An antibody Fv against a cytochrome c biogenesis protein

The target was a cytochrome c biogenesis protein from the FCB group, or possibly one domain of it: MVFGAISFMQNNIAYVSAKAAEQTTRTVQVKGSWVKDMKTFYDPNTNTFHFYMMDDQKTILPVVLAGAKPNNFEIANDVVAKGRYEDGAFQASEVLTKCPSKYQSKTGPQASTQQASSSYN

The starting binder paired heavy-chain (HC) and light-chain (LC) variable domains: VH: QVQLVQSGAEVKKPGSSVKVSCKASGGSFSYNSIHWVRQAPGQGLEWMGIIFLSYDEAYYNQRFKGRVTITADESTSTAYMELSSLRSEDTAVYYCARNPGTEETVIGMTVWGQGTLVTVSS VL: DIVMTQTPLSLSVTPGQPASISCRSSQSVLFGKGGSLLHWYLQKPGQSPQLLIYEASNRFSGVPDRFSGSGSGTDFTLKISRVEAEDVGVYYCMQSFQLPYTFGQGTKLEIK

Numbering is sequential along each chain. Binder residues carry HC or LC, and unprefixed residues belong to the target. Structures and binding outcomes alike were predictions, with no affinity measurements behind them.

The site comprised a loop, V35 to T40, and neighboring strands. The HC met W34, V35, D37 and M38 and paired with K58, while the LC engaged K39 and a largely nonpolar patch around F41, Y52 and P62. Each mutant was made from, and compared with, the best design so far, called the incumbent.

The first mutation was L to I at LC position 37, where leucine lay against K39 and Y52. The mutant underperformed in silico and could not be placed reliably on the target. Branching closer to the backbone may have spoiled the fit.

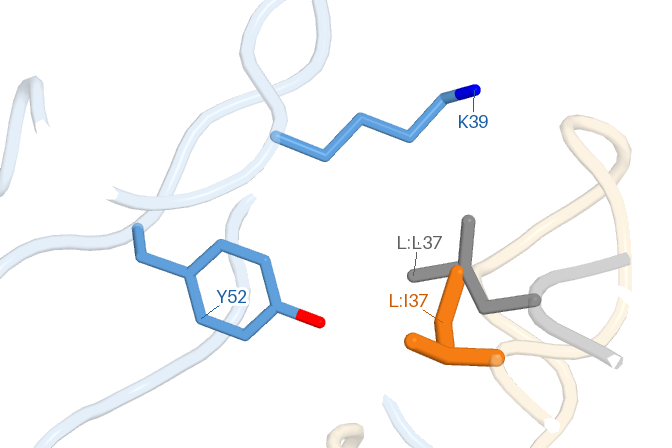
L to I at LC position 37, with the old side chain in gray, the new one in orange, and target K39 and Y52 in blue. Only one of the repeated predictions is pictured each time, with dashes for its possible hydrogen bonds; only those that persist from model to model count as bonds in the text.

F to L at LC position 31 replaced a ring nestled among K39, F41, H50, F51, Y52, P62 and V64. The modelled interaction became far weaker, with no dependable binding geometry. Leucine was probably too small to cover this patch.

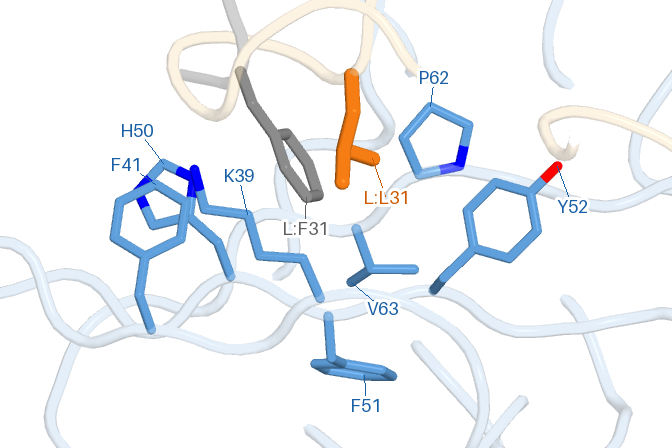
F to L at LC position 31, with target residues including F41, H50, Y52 and P62.

Y to G at LC position 101 removed a tyrosine that only grazed M38. The mutant was expected to be a weaker binder, and its placement was uncertain. Glycine may have loosened a loop that the ring had supported.

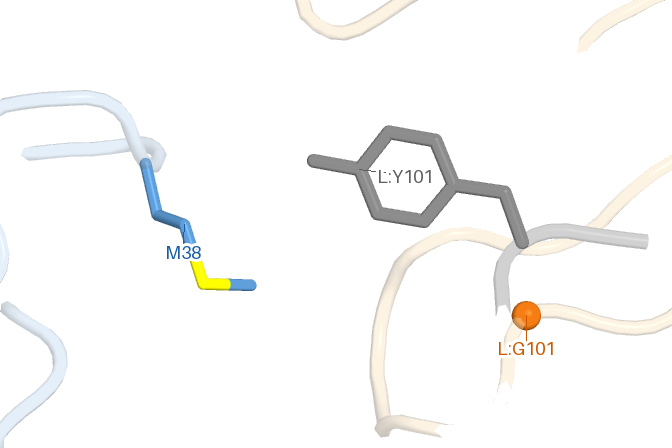
Y to G at LC position 101, with target M38.

T to R at HC position 105 altered a residue in marginal contact with K39. Predicted binding was about the same, and the incumbent stayed. Arginine also just brushed K39, suggesting that neither side chain contributed much.

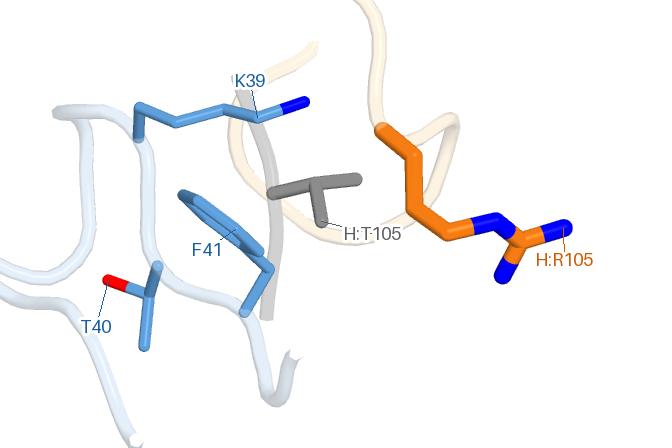
T to R at HC position 105, with target K39, T40 and F41.

N to M at HC position 32 replaced an asparagine that lightly touched D37. This mutant underperformed greatly in silico and yielded no convincing complex. So slight an original contact did not explain the loss.

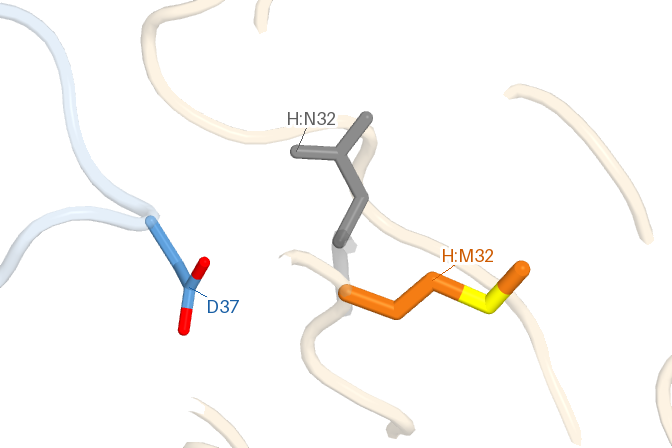
N to M at HC position 32, with target D37.

E to L at LC position 55 exchanged the salt-bridge partner of K39 for a hydrocarbon. The modelled interaction grew much weaker, and the binder's orientation became uncertain. Leucine presumably left the lysine's charge uncompensated.

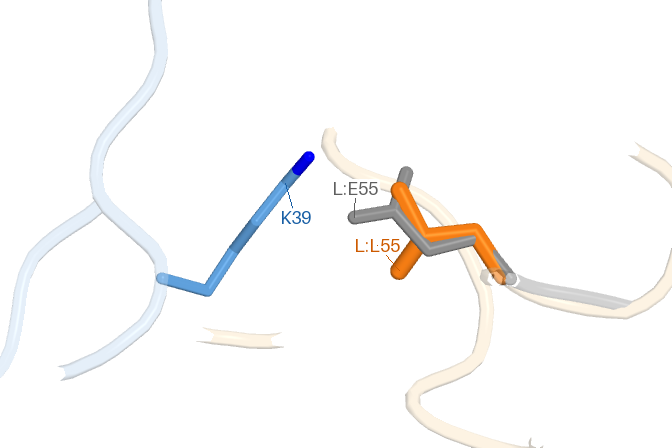
E to L at LC position 55, overlaid on the incumbent's pose, with target K39.

Y to T at HC position 55 shortened a residue that hydrogen-bonded to the W34 backbone. Computed binding was essentially unchanged, and the mutation was not kept. Threonine made no persistent contact, so the bond appeared dispensable.

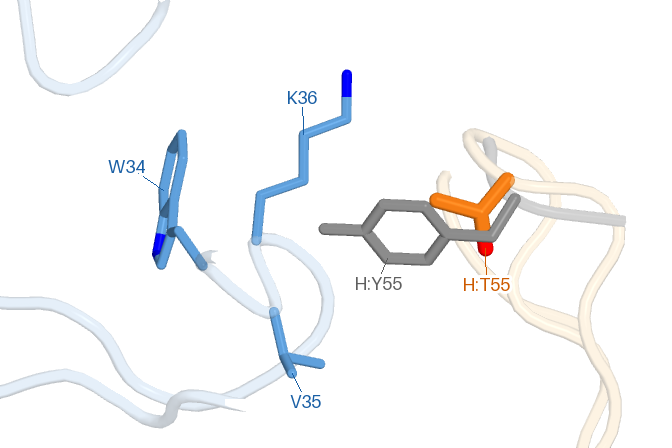
Y to T at HC position 55, with target W34, V35 and K36.

E to P at HC position 103 replaced a glutamate with no consistent target partner. The mutant far outperformed the starting design in silico and became the incumbent. Proline rested against W34 and K36, while LC F31 lost its contact with K39. A compact, uncharged residue probably settled beside the tryptophan more readily than a strongly hydrated carboxylate could.

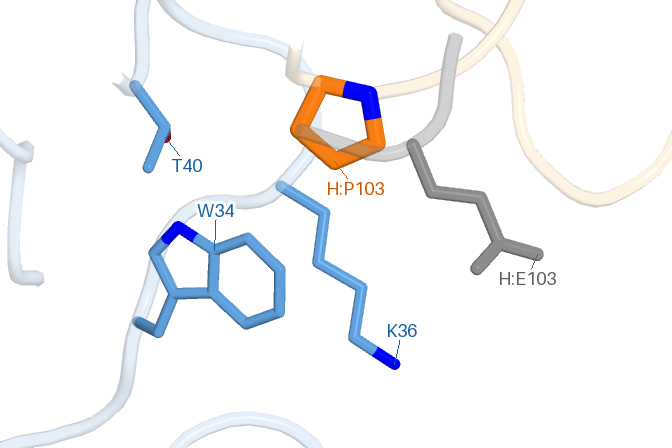
E to P at HC position 103, with target W34, K36 and T40.

G to M at LC position 34 added a side chain where glycine skimmed F41, D43 and H50. The result was expected to be a weaker binder and was set aside. Methionine did contact F41 and D43, but a long nonpolar chain was probably a poor neighbor for the aspartate.

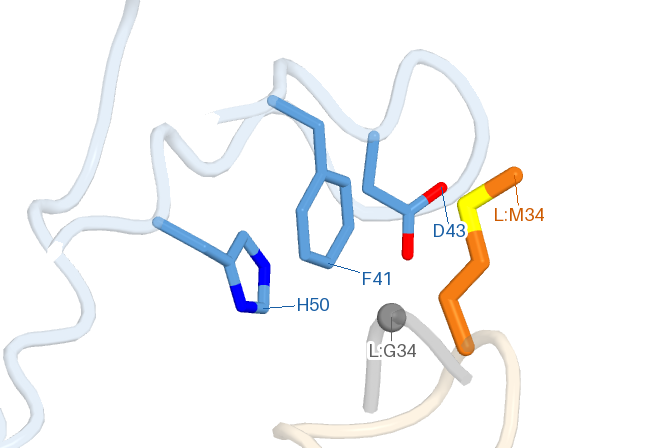
G to M at LC position 34, with target F41, D43 and H50.

F to L at LC position 97 changed a residue whose ring lay on P62 and whose backbone hydrogen-bonded to Y52. The modelled interaction weakened. The hydrogen bond survived, but the P62 contact disappeared, as did one between LC F31 and V63. An aromatic face likely suited the target's proline better.

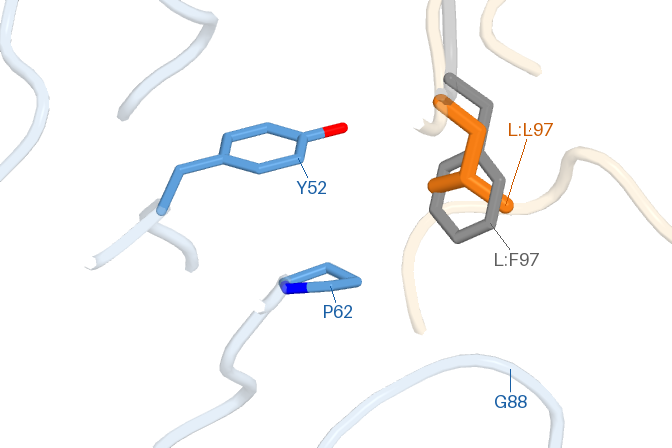
F to L at LC position 97, with target Y52, P62 and G88.

E to N at HC position 104 neutralized a glutamate lying near the similarly charged E74. The mutant underperformed by a wide margin in silico. Asparagine made only glancing contact with K39, T40 and F41, and LC F31 again lost V63. Any relief of repulsion was apparently outweighed, perhaps because glutamate suited the target's nearby lysines.

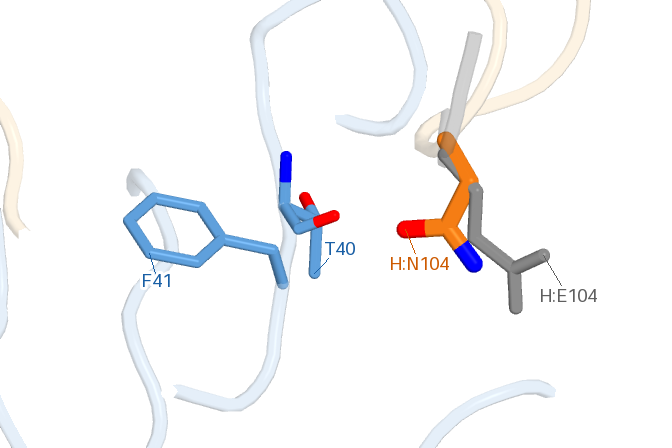
E to N at HC position 104, with target T40 and F41.

F to L at LC position 31 then recurred, now alongside HC P103. Here phenylalanine contacted F41, H50, F51, Y52, P62, V63 and V64, and its backbone hydrogen-bonded to H50. A far weaker binder was again predicted, without a reliable pose. The HC proline evidently could not compensate for losing the ring.

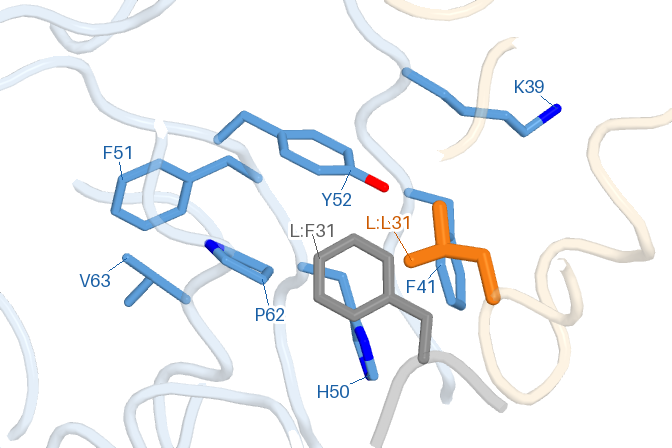
F to L at LC position 31, with target residues including F41, F51, Y52 and V63.

F to Y at HC position 52 added a hydroxyl to a ring set against V35, D37, M38 and I60. The modelled interaction became much weaker, and no trustworthy arrangement emerged. This mostly nonpolar niche may have offered the hydroxyl neither room nor a well-placed partner.

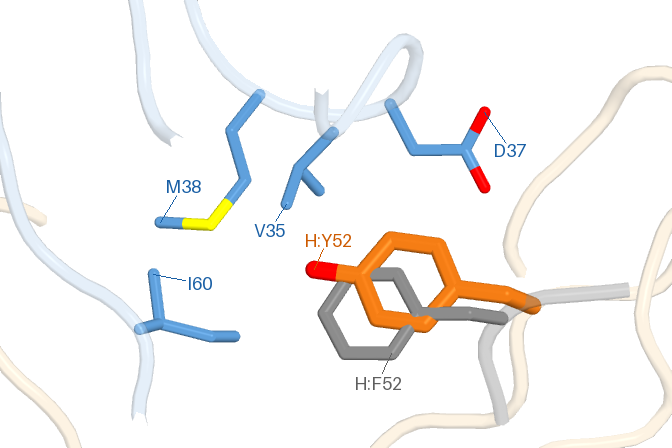
F to Y at HC position 52, overlaid on the incumbent's pose, with target V35, D37, M38 and I60.

G to T at LC position 34 changed the glycine bordering F41, D43 and H50. This mutant outperformed the incumbent in silico and replaced it. Threonine sat against D43 and hydrogen-bonded to it, probably supplying the short polar partner that methionine could not.

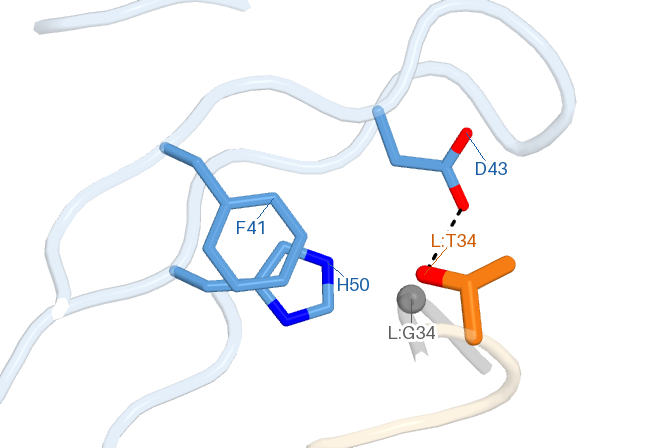
G to T at LC position 34, with target F41, D43 and H50.

G to R at LC position 32 introduced a long, charged side chain where glycine faintly touched H50 and V64. The mutant was expected to bind far more weakly, and its position on the target was unresolved. Arginine may have crowded the surface or distorted the loop carrying LC F31.

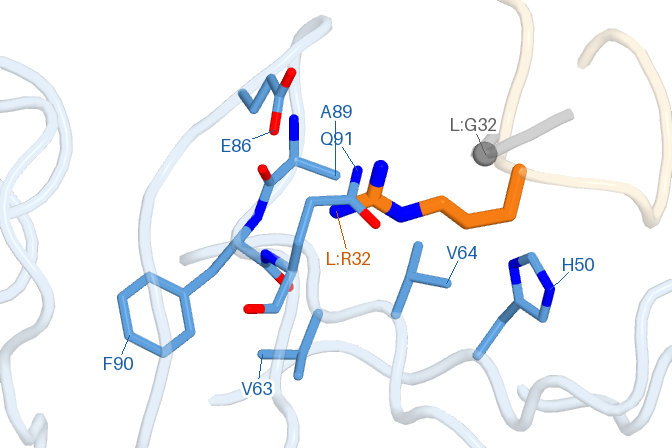
G to R at LC position 32, overlaid on the incumbent's pose, with target residues including H50, V63 and V64.

G to L at LC position 35 enlarged a residue that had no lasting target contact. The modelled interaction grew stronger, making this mutant the incumbent. Leucine reached K39 and F41, plausibly burying nonpolar surface on the lysine's carbon chain and the aromatic ring.

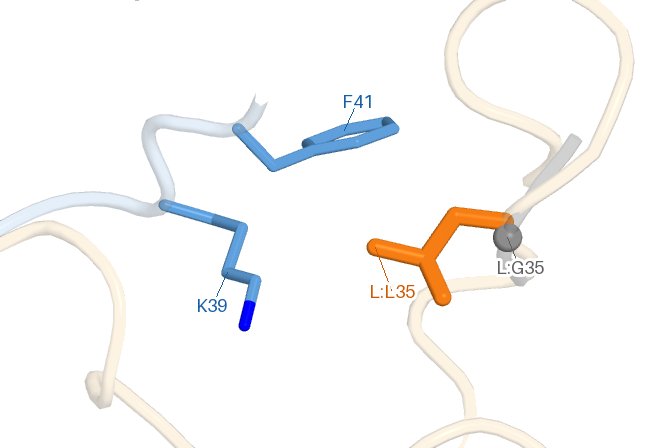
G to L at LC position 35, with target K39 and F41.

P to T at HC position 103 replaced the proline, which now touched W34 and K36 and shared a main-chain hydrogen bond with T40. The mutant performed about equally in silico, and proline was retained. Of these contacts threonine kept only W34, and HC E104 lost its backbone hydrogen bond to K39. The earlier gain therefore probably owed more to removing glutamate and reaching W34 than to proline's rigidity.

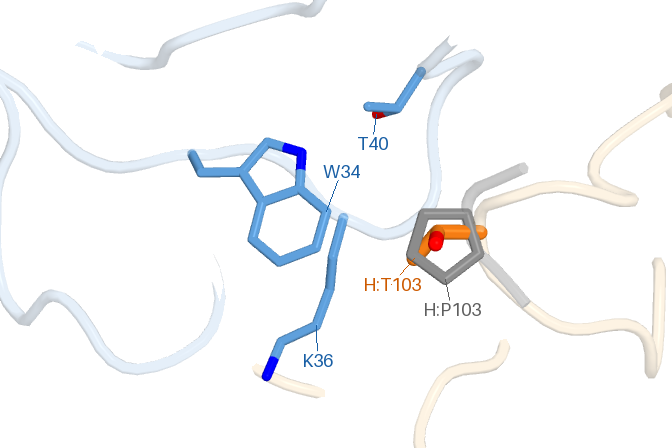
P to T at HC position 103, with target W34, K36 and T40.

The best design overall combined E to P at HC position 103, G to T at LC position 34 and G to L at LC position 35. Its interface was modelled with confidence, and it was expected to be a far stronger binder than the starting design.

Its sequence was: VH: QVQLVQSGAEVKKPGSSVKVSCKASGGSFSYNSIHWVRQAPGQGLEWMGIIFLSYDEAYYNQRFKGRVTITADESTSTAYMELSSLRSEDTAVYYCARNPGTPETVIGMTVWGQGTLVTVSS VL: DIVMTQTPLSLSVTPGQPASISCRSSQSVLFGKTLSLLHWYLQKPGQSPQLLIYEASNRFSGVPDRFSGSGSGTDFTLKISRVEAEDVGVYYCMQSFQLPYTFGQGTKLEIK

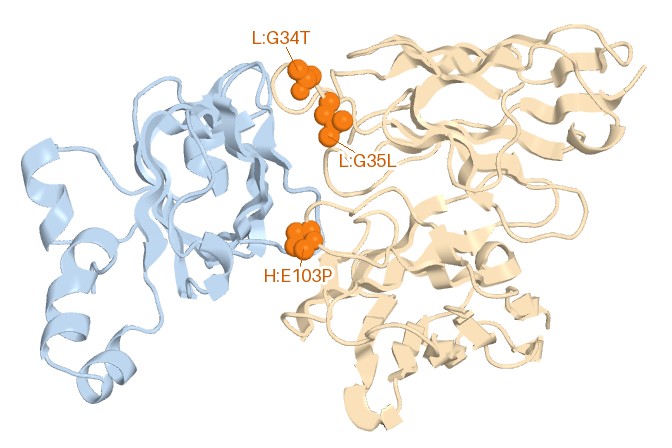
The whole final complex, with the target in pale blue, the binder in pale orange, and side chains differing from the start as orange spheres.

Against this target, the predictions favored phenylalanine on the nonpolar surfaces: LC F31 on the broad strand patch, LC F97 on P62, and HC F52 among V35, M38 and I60. Around K39 they favored the negative charge of LC E55 and leucines at LC positions 35 and 37. They also preferred a small hydrogen-bonding residue at LC position 34 facing D43, a compact uncharged one at HC position 103 beside W34, and glutamate at HC position 104, which formed a salt bridge with K69 in the final model. HC positions 55 and 105 tolerated the substitutions tried.

The predictions disfavored shrinking the LC phenylalanines, adding a hydroxyl to HC F52, neutralizing LC E55 or HC E104, and placing long side chains at LC positions 32 and 34. They also favored keeping HC N32 and LC Y101, a caution that a residue with little direct contact may still be costly to replace.